Engineer: The target is the DUF6416 domain-containing protein from Streptomyces yangpuensis.

Target sequence: MRYLNETDPEWDRHDGGAGHDEAPWGTADGDLAHEYLAALRAQGTDNARRVFDHLVEHPGAQVTSAELDERVLGAPAGEVNPHRVSGVVSAMCKPLEGAGRRYPFTWWEQEVGVGARYGVRPSVAAVFLAARIRLDRGAGPS

Starting antibody Fv, numbered sequentially along each chain: VH: QVQLQQSGAELVKPGASVKISCKASGYTYDDEQFNWVKQRPGKGLEWIGQIILDSGFTNYNGKFKGKATLTADKSSSTAYMQFSSLTSEDSAVYFCARDIIGVPLAFDYWGQGTTLTVSS VL: DIQMTQTTSSLSASLGDRVSISCRASQDILVFLNWYQQKPDGTVKLLIHYAEELASGVPSRFSGSGFGTDYSLTITNLEQEDIATYFCQQNFLIPVTFGAGTKLEIK

Structure prediction before any mutation:
């Protein structure tokens, strides 16, 4: 994995075509982040949740579609297909349609053989990690 | 269990270079993150930086950029910190520490510390 | 950089007492606050992460609380082995930073 520091200009130049004029995520957005995570958990599969969890657990990392397909979605060696990930990313975007919010992740241009890259700015990852902790504590241990 | 074993104490002259090691053993992970922390009496604890074992990616505290260089040997699960142009202000105990899995920059295991003394 | 302030530099208490150690961040750090214990021999151990989650093997007489900027570590039923210096540390943003420490002594 390649990593970007919090202040790297790549965070502001690559928005995956999604809502870069929309409001960014900050520490005041805990309730909305909580709602987003709950919406991911309510989807019919875990794939969007698992991909987003991976990105926020590796803040600043640029993770390729090939890496996500293999390490998160469980593609066998030699069967990695970066195109499987694009559908999961669409599902990751779905809860924010019409919310007036920048997507929590950044998308970078596709490279031959590895697909697109995805990542979460460290400060944004912290917002969602805190919301996830709150969601997990609110669900209560069994 | 998990153990972080640091190299022994160093006594060096001003202007010298030194390289301190930290070897992880026991239960280890491919993407371990090694951190270095400086402790001087009365100055508390200062995070120097981290290195990700698998990728070699580094993050430095700006205070230590140009002073410390972090490297790692993935095959031996060993992280290194090298100082150059040492001064008496570099005299301290230096710890290596490892992140909790899935909790960035919260340190669940610490090495025993390496005492560096810079003396003319 | 985020400054972490522990206003009490040292604290004396008796065996069996309950003590609380405060830590304040210069900005909102959500819940990204850890507590460490450094014994007199210099060894360091994690007590608490995510403000209130007890690390493995840490006695339940240790507890943490707080959110935003204000945090505390509480030790109940104080024991001789609790003689140590206690540091808070934020892991919200790089560079991660530590409080100056609170030294606990037993009367």
């Amino acid at each position: 994995m390649r990593y970007l520091n919090e202040t790297d200009p790549e965070w502001d130049r690559h928005d995956g075509g999604a809502g870069h004029d929309e409001a960014p995520w900050g520490t005041a957005d805990g309730d909305l982040a909580h709602e987003y995570l709950a919406a991911l958990r309510a989807q019919g599969t875990d794939n969007a949740r698992r991909v987003f969890d991976h990105l926020v657990e590796h803040p600043g990392a640029q993770v390729t579609s090939a890496e996500l397909d293999e390490r998160v979605l469980g593609a066998p060696a030699g069967e990695v297909n970066p195109h499987r990930v694009s559908g999961v990313v669409s599902a990751m975007c779905k809860p924010l349609e019409g919310a007036g919010r920048r997507y929590p992740f950044t998308w970078w241009e596709q490279e031959v053989g590895v697909g697109a890259r995805y990542g979460v700015r460290p400060s944004v990852a912290a917002v969602f990690l805190a919301a996830r902790i709150r969601l997990d504590r609110g669900a209560g241990p069994s | 269990q998990v153990q972080l074993q640091q190299s022994g104490a160093e006594l060096v002259k001003p202007g010298a270079s030194v390289k301190i090691s930290c070897k992880a053993s026991g239960y280890t992970y491919d993407d371990e993150q090694f951190n270095w922390v400086k402790q001087r009496p009365g100055k508390g604890l200062e995070w120097i930086g981290q290195i990700i074992l698998d990728s070699g990616f580094t993050n430095y505290n700006g205070k230590f950029k140009g002073k410390a260089t972090l490297t790692a040997d993935k095959s031996s699960s060993t992280a290194y910190m090298q100082f150059s142009s040492l001064t008496s202000e570099d005299s301290a105990v230096y710890f290596c520490a490892r992140d909790i899995i899935g909790v960035p920059l919260a340190f669940d295991y610490w090495g025993q510390g390496t005492t560096l003394t810079v003396s003319s | 950089d985020i400054q972490m302030t522990q206003t009490t530099s040292s604290l004396s208490a008796s065996l069996g007492d309950r003590v609380s150690i405060s830590c304040r961040a210069s900005q909102d750090i959500l819940v990204f606050l850890n507590w460490y214990q450094q014994k007199p021999d210099g060894t360091v151990k994690l007590l608490i992460h995510y403000a209130e989650e007890l690390a493995s093997g840490v006695p339940s007489r240790f507890s943490g609380s707080g959110f935003g900027t204000d945090y505390s570590l509480t030790i109940t039923n104080l024991e001789q082995e609790d003689i140590a210096t206690y540091f808070c540390q934020q892991n919200f943003l790089i560079p991660v930073t530590f409080g100056a420490g609170t030294k606990l002594e037993i009367k």

Analyst: All structures and binding effects here are computed, not measured.

Engineer: What does VL Y50E, in CDR-L2, do?

Analyst: It scores about level with the starting design, which remains the reference. Like tyrosine, glutamate rests against target Ile133 and makes a backbone hydrogen bond to target Arg137, so the ring appears dispensable.

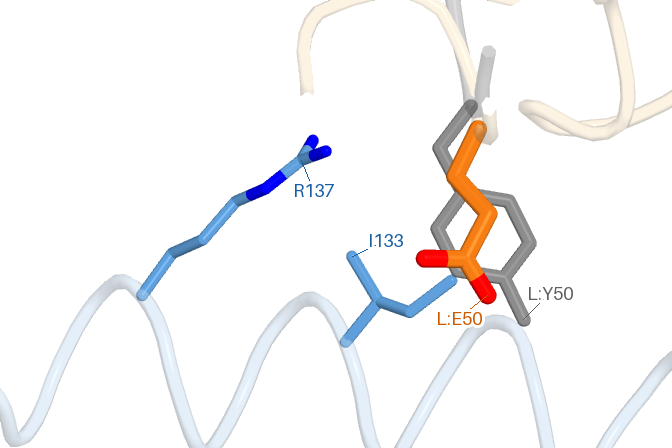
VL Y50E is shown with the old side chain in gray, the new one in orange, and target Ile133 and Arg137 in blue. Each close-up shows one of several predicted models, with close polar atoms joined by dashes; the text follows the consensus of the predictions, so the two can differ.

Engineer: And VL I94P, in CDR-L3?

Analyst: This mutant is predicted to bind far better and becomes the reference. Isoleucine has no steady target contact, and proline only grazes target Tyr3 and Pro122. The gains appear elsewhere: VH Asn59 meets target Tyr3, VH Gly102 forms a backbone hydrogen bond to target Arg132, and VH Pro104 reaches target Leu129. Proline restricts the backbone, so it may shape CDR-L3 in a way that seats the neighboring VH loops better.

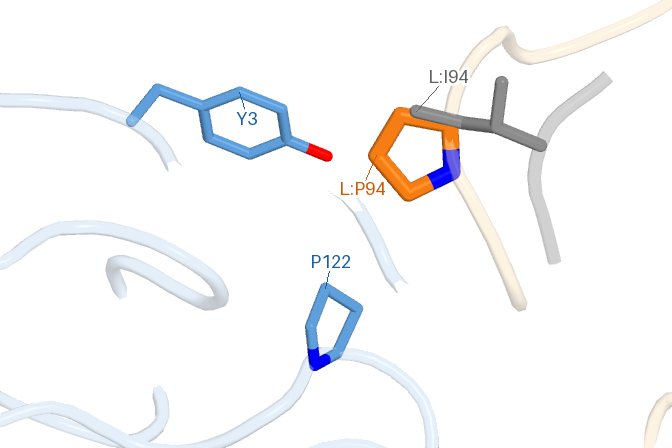
VL I94P is shown with target Tyr3 and Pro122.

Engineer: What about VH Q33R, in CDR-H1, together with VL Y50E?

Analyst: The pair is expected to enhance affinity, and both mutations enter the reference. VH Gln33 only brushes target Glu57 and His58. The longer arginine hydrogen-bonds to the Glu57 backbone and to His58, and also lies against that histidine. VL position 50 keeps its contact with target Ile133. Arginine is the plausible contributor, since Y50E alone is neutral in the starting design, but no mutant tests Q33R by itself.

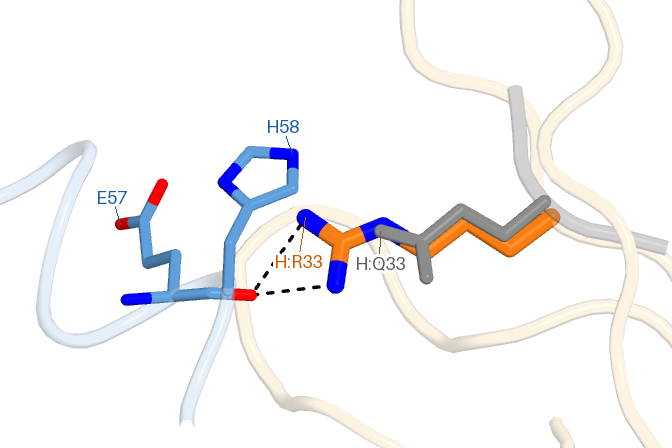
VH Q33R is shown with target Glu57 and His58.

Engineer: How does VH G102P, in CDR-H3, fare?

Analyst: Predicted binding hardly changes, so glycine stays. Proline trades the backbone hydrogen bond to target Arg132 for packing against target Glu57. VL Glu53 gains packing with target Arg137, while VH Asp31 and Arg33 lose their hydrogen bonds to target His58. The gains and losses may cancel.

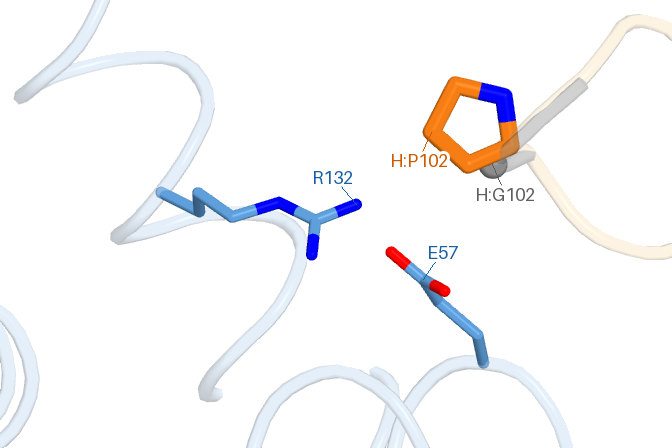
VH G102P is shown with target Glu57 and Arg132.

Engineer: What happens with VH D31S, in CDR-H1?

Analyst: It roughly ties with the reference and is not kept. Aspartate hydrogen-bonds to target His58, whereas serine has no lasting contact. That bond seems to contribute little, perhaps because VH Arg33 also holds the histidine.

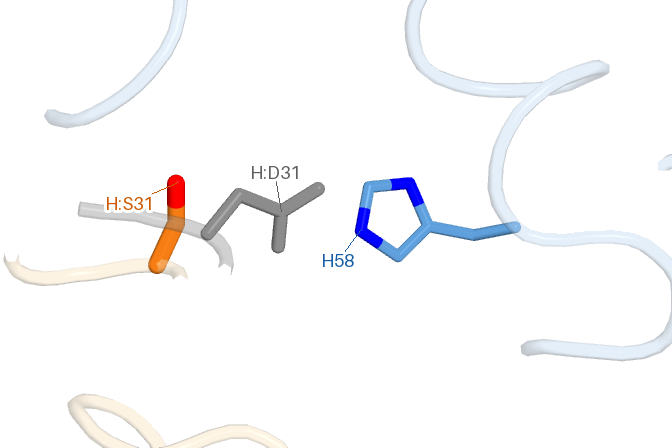
VH D31S is shown with target His58.

Engineer: And VH P104Y, in CDR-H3?

Analyst: That scores far below the reference. Proline fits against target Glu57, Pro59 and Leu129, and tyrosine retains only Pro59. Target His58 also loses its hydrogen bond with VH Asp31 and its packing with VH Arg33. The site probably suits a compact ring that constrains the loop better than a large aromatic group.

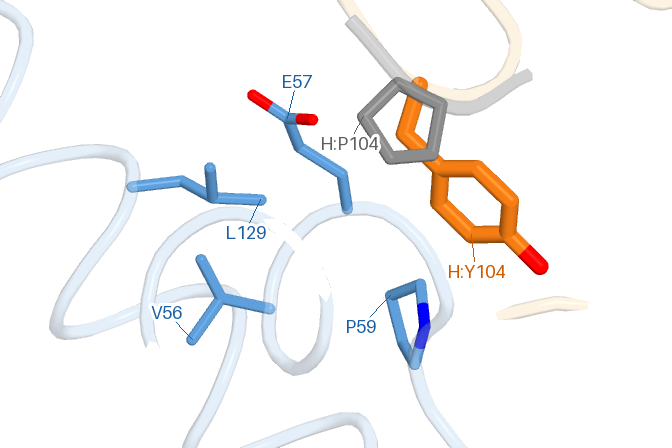
VH P104Y is shown with target Val56, Glu57, Pro59 and Leu129.

Engineer: What does VH G102A do?

Analyst: It is expected to reduce affinity. The backbone hydrogen bond to target Arg132 disappears, alanine scarcely reaches target Glu57, and VH Arg33 stops packing against target His58. Unlike proline, alanine seems to offer little in return for the lost bond.

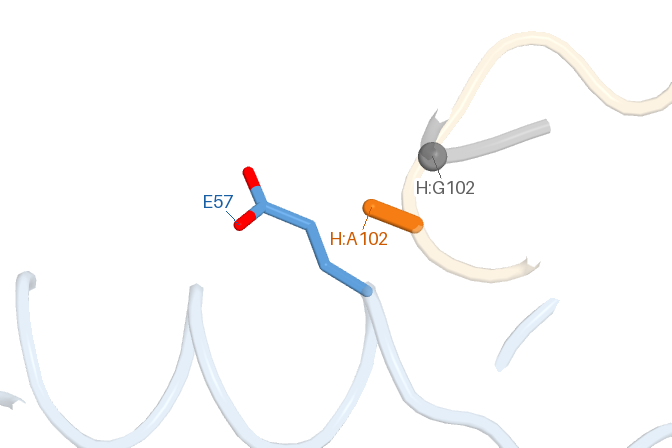
VH G102A is shown with target Glu57, with the old binder laid onto the new pose.

Engineer: Suppose VH D31S is combined with VL V31I, in CDR-L1?

Analyst: Expected affinity is about the same, and neither mutation is kept. Serine again gives up the bond to target His58, while isoleucine makes fuller contact with target Ile133, which valine only skims. Since D31S alone is neutral, the extra hydrophobic contact apparently adds little.

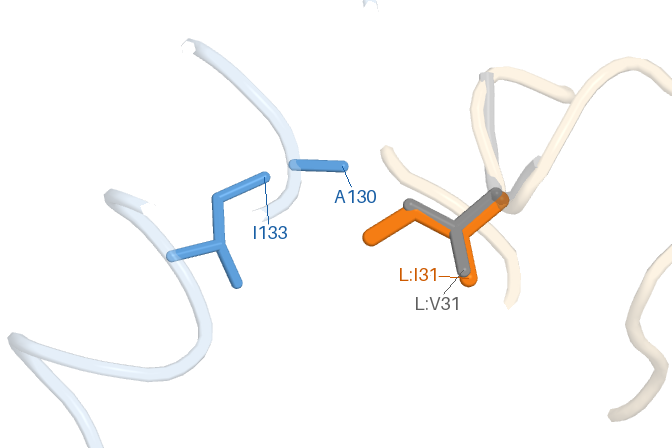
VL V31I is shown with target Ala130 and Ile133.

Engineer: How about VH S55L, in CDR-H2?

Analyst: It is superior by the score and becomes the reference. Serine hardly reaches target Met1, but leucine lies against both Met1 and Arg71 of the target. Methionine and the carbon stretch of arginine offer nonpolar surface, which the larger hydrophobic side chain probably covers better.

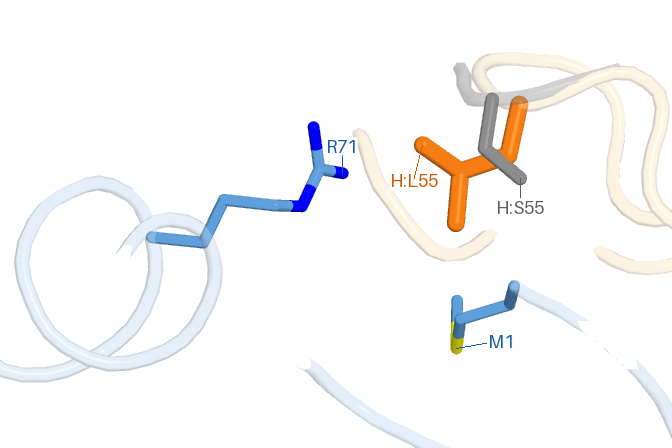
VH S55L is shown with target Met1 and Arg71.

Engineer: And VH N59D, in the same loop?

Analyst: The mutant is predicted to bind worse. Both residues sit against target Tyr3, so the contacts do not explain the difference. One possibility is that a charged carboxylate costs more to withdraw from water than a neutral amide.

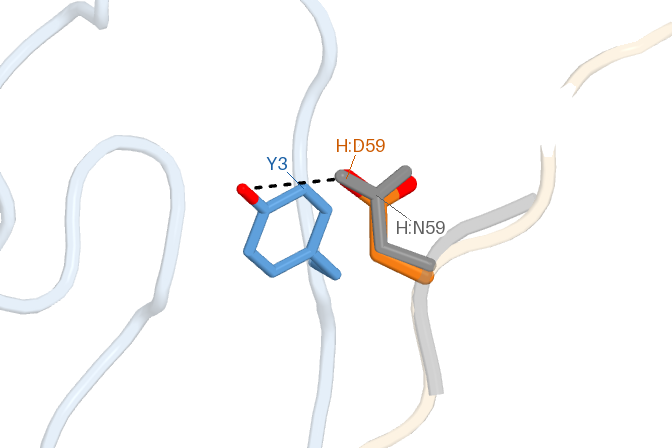
VH N59D is shown with target Tyr3.

Engineer: What comes of VL F32D, in CDR-L1, with VL E53D, in CDR-L2?

Analyst: Together they score far below the reference. There, VL Phe32 covers target Ala126, Leu129, Ala130 and Ile133, and VL Glu53 forms a salt bridge with target Arg137. The mutant cannot be placed reliably, so its contacts are unknown. A charge would suit that hydrophobic helix face poorly, and a shorter acid might miss the arginine, but the two effects cannot be separated.

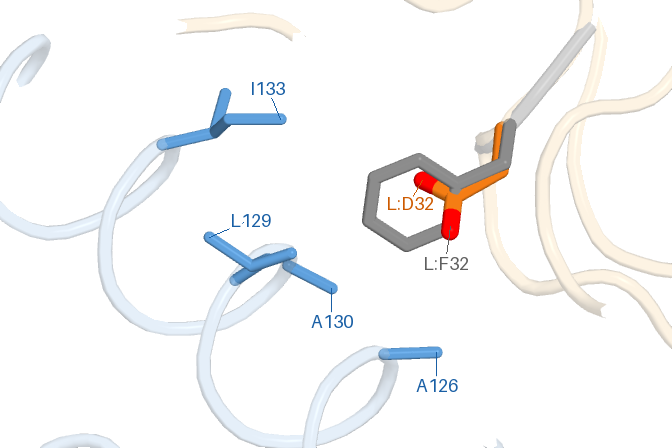
VL F32D is shown with target Ala126, Leu129, Ala130 and Ile133, with the mutant laid onto the earlier design's pose.

Engineer: What about VL L30V, in CDR-L1?

Analyst: It is inferior by the score. Leucine spans target Thr27, Val127 and Ala130, while valine keeps only Thr27. Valine is also hydrophobic, but it appears too short to bridge the target's loop and helix.

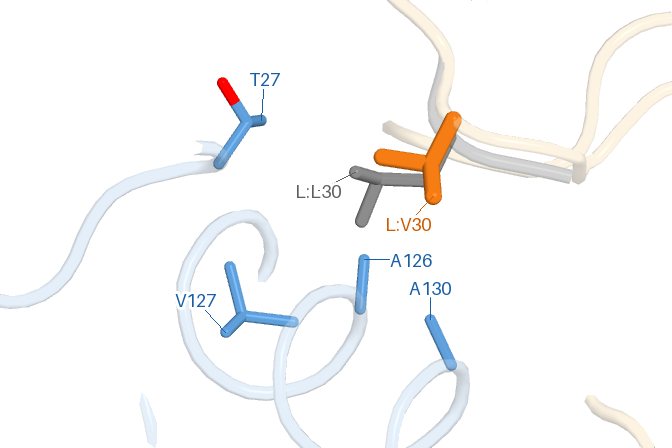
VL L30V is shown with target Thr27, Ala126, Val127 and Ala130.

Engineer: And VL E52F, in CDR-L2, plus VL F92H, in CDR-L3?

Analyst: They are expected to reduce affinity greatly. VL Glu52 lies against target Arg137 and forms a salt bridge with it, and VL Phe92 rests on target Thr27 and Ala126. Neither replacement holds a steady contact. The binder also shifts, and VL Leu93 loses target Glu6. Lost charge pairing, lost nonpolar packing or both could be responsible.

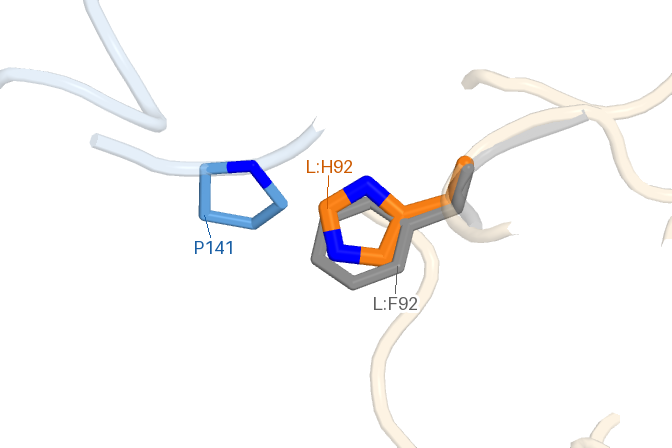
VL F92H is shown with target Pro141, with the old binder laid onto the new pose.

Engineer: How does VH D54S, in CDR-H2, compare?

Analyst: It scores much like the reference, so aspartate stays. The salt bridge with target Arg71 gives way to a backbone hydrogen bond to the same residue, and VH Lys74 now sits near that arginine's like charge. The salt bridge therefore seems replaceable.

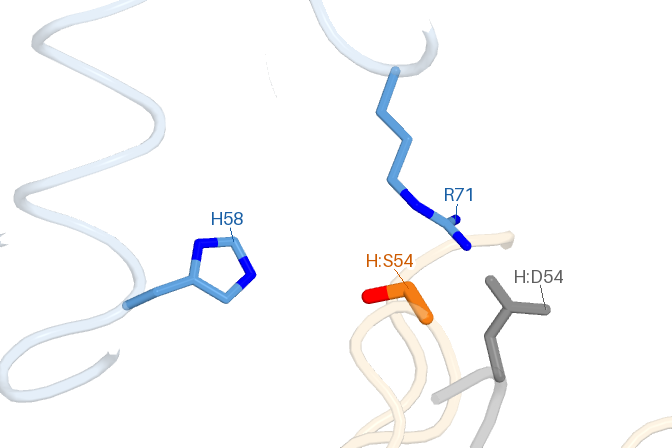
VH D54S is shown with target His58 and Arg71.

Engineer: What about VH G102D with VL L30Y?

Analyst: This mutant is predicted to bind far worse, and its placement is too uncertain to assign contacts. In the reference, VH Gly102 bonds to target Arg132, and VL Leu30 fits against target Thr27, Val127 and Ala130. Aspartate might disturb CDR-H3 and tyrosine might crowd the leucine's site, but neither can be singled out.

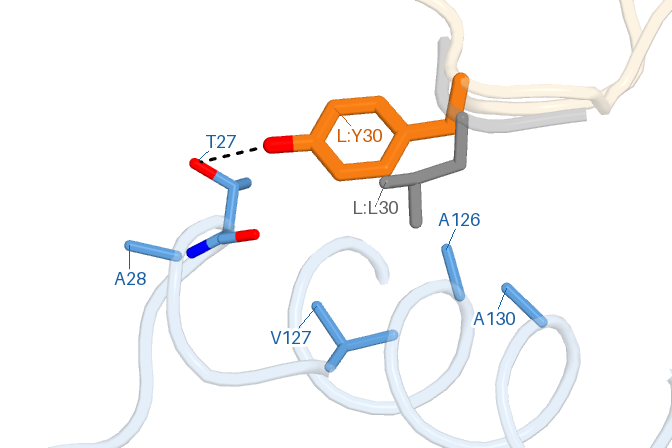
VL L30Y is shown with target Thr27, Ala28, Ala126, Val127 and Ala130.

Engineer: And VH G102S alone?

Analyst: By the score it is greatly inferior. Serine loses glycine's backbone hydrogen bond and makes only glancing contact with target Glu57 and Arg132. Packing also disappears between VH Arg33 and target His58, and between VH Phe57 and target Arg2. As with alanine, the bond seems to be lost without the compensation that proline finds.

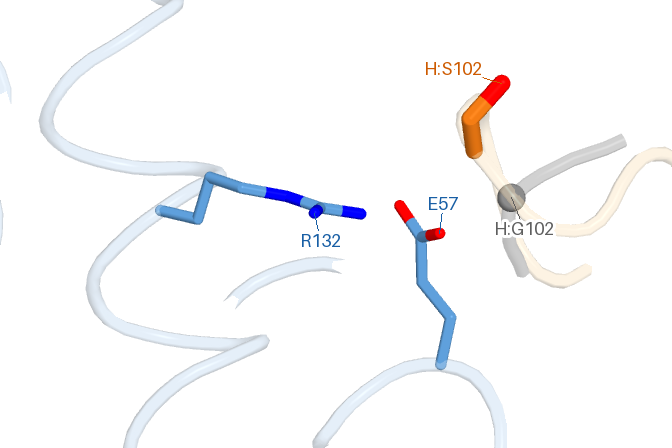
VH G102S is shown with target Glu57 and Arg132.

Engineer: Which design is best overall?

Analyst: The one carrying VH Q33R and S55L with VL Y50E and I94P. It is predicted to bind far better than the starting design, and its interface is modelled with confidence.

Final sequence: VH: QVQLQQSGAELVKPGASVKISCKASGYTYDDERFNWVKQRPGKGLEWIGQIILDLGFTNYNGKFKGKATLTADKSSSTAYMQFSSLTSEDSAVYFCARDIIGVPLAFDYWGQGTTLTVSS VL: DIQMTQTTSSLSASLGDRVSISCRASQDILVFLNWYQQKPDGTVKLLIHEAEELASGVPSRFSGSGFGTDYSLTITNLEQEDIATYFCQQNFLPPVTFGAGTKLEIK

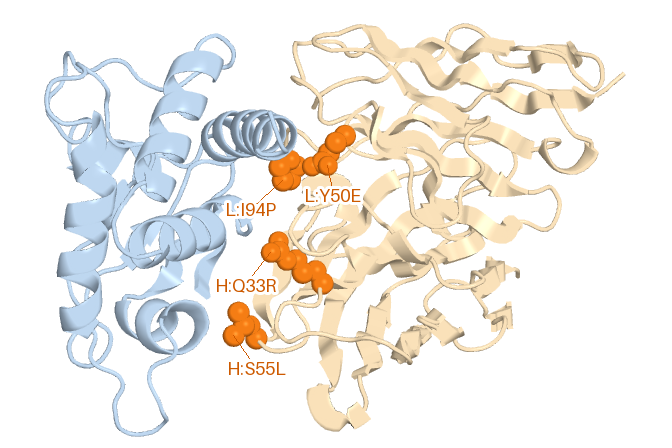
The final complex is shown with the target in pale blue, the binder in pale orange, and side chains that differ from the start as orange spheres.

Engineer: What does this target want from a binder?

Analyst: In VL, the predictions favor hydrophobic side chains along the target helix from Pro122 to Ile133: Leu30, Phe32, Phe92 and Leu93. VL Glu52 and Glu53 supply acids for target Arg137. Of these, only Leu30 is tested alone, so support for the others is less direct. Proline at VL 94 is strongly favored despite little contact of its own.

In VH, they favor leucine at 55 against target Met1 and Arg71, Phe57 and neutral Asn59 against target Tyr3, and compact Gly102 and Pro104 in CDR-H3. Arginine at VH 33 probably helps by bonding to target Glu57 and His58.

They disfavor alanine or serine at VH 102, although proline is tolerated there, as well as tyrosine at VH 104, aspartate at VH 59 and the shorter valine at VL 30. The paired mutations that replace a VL phenylalanine and a partner of target Arg137 are also best avoided. The acids at VH 31 and 54 can each give way to serine with little predicted effect.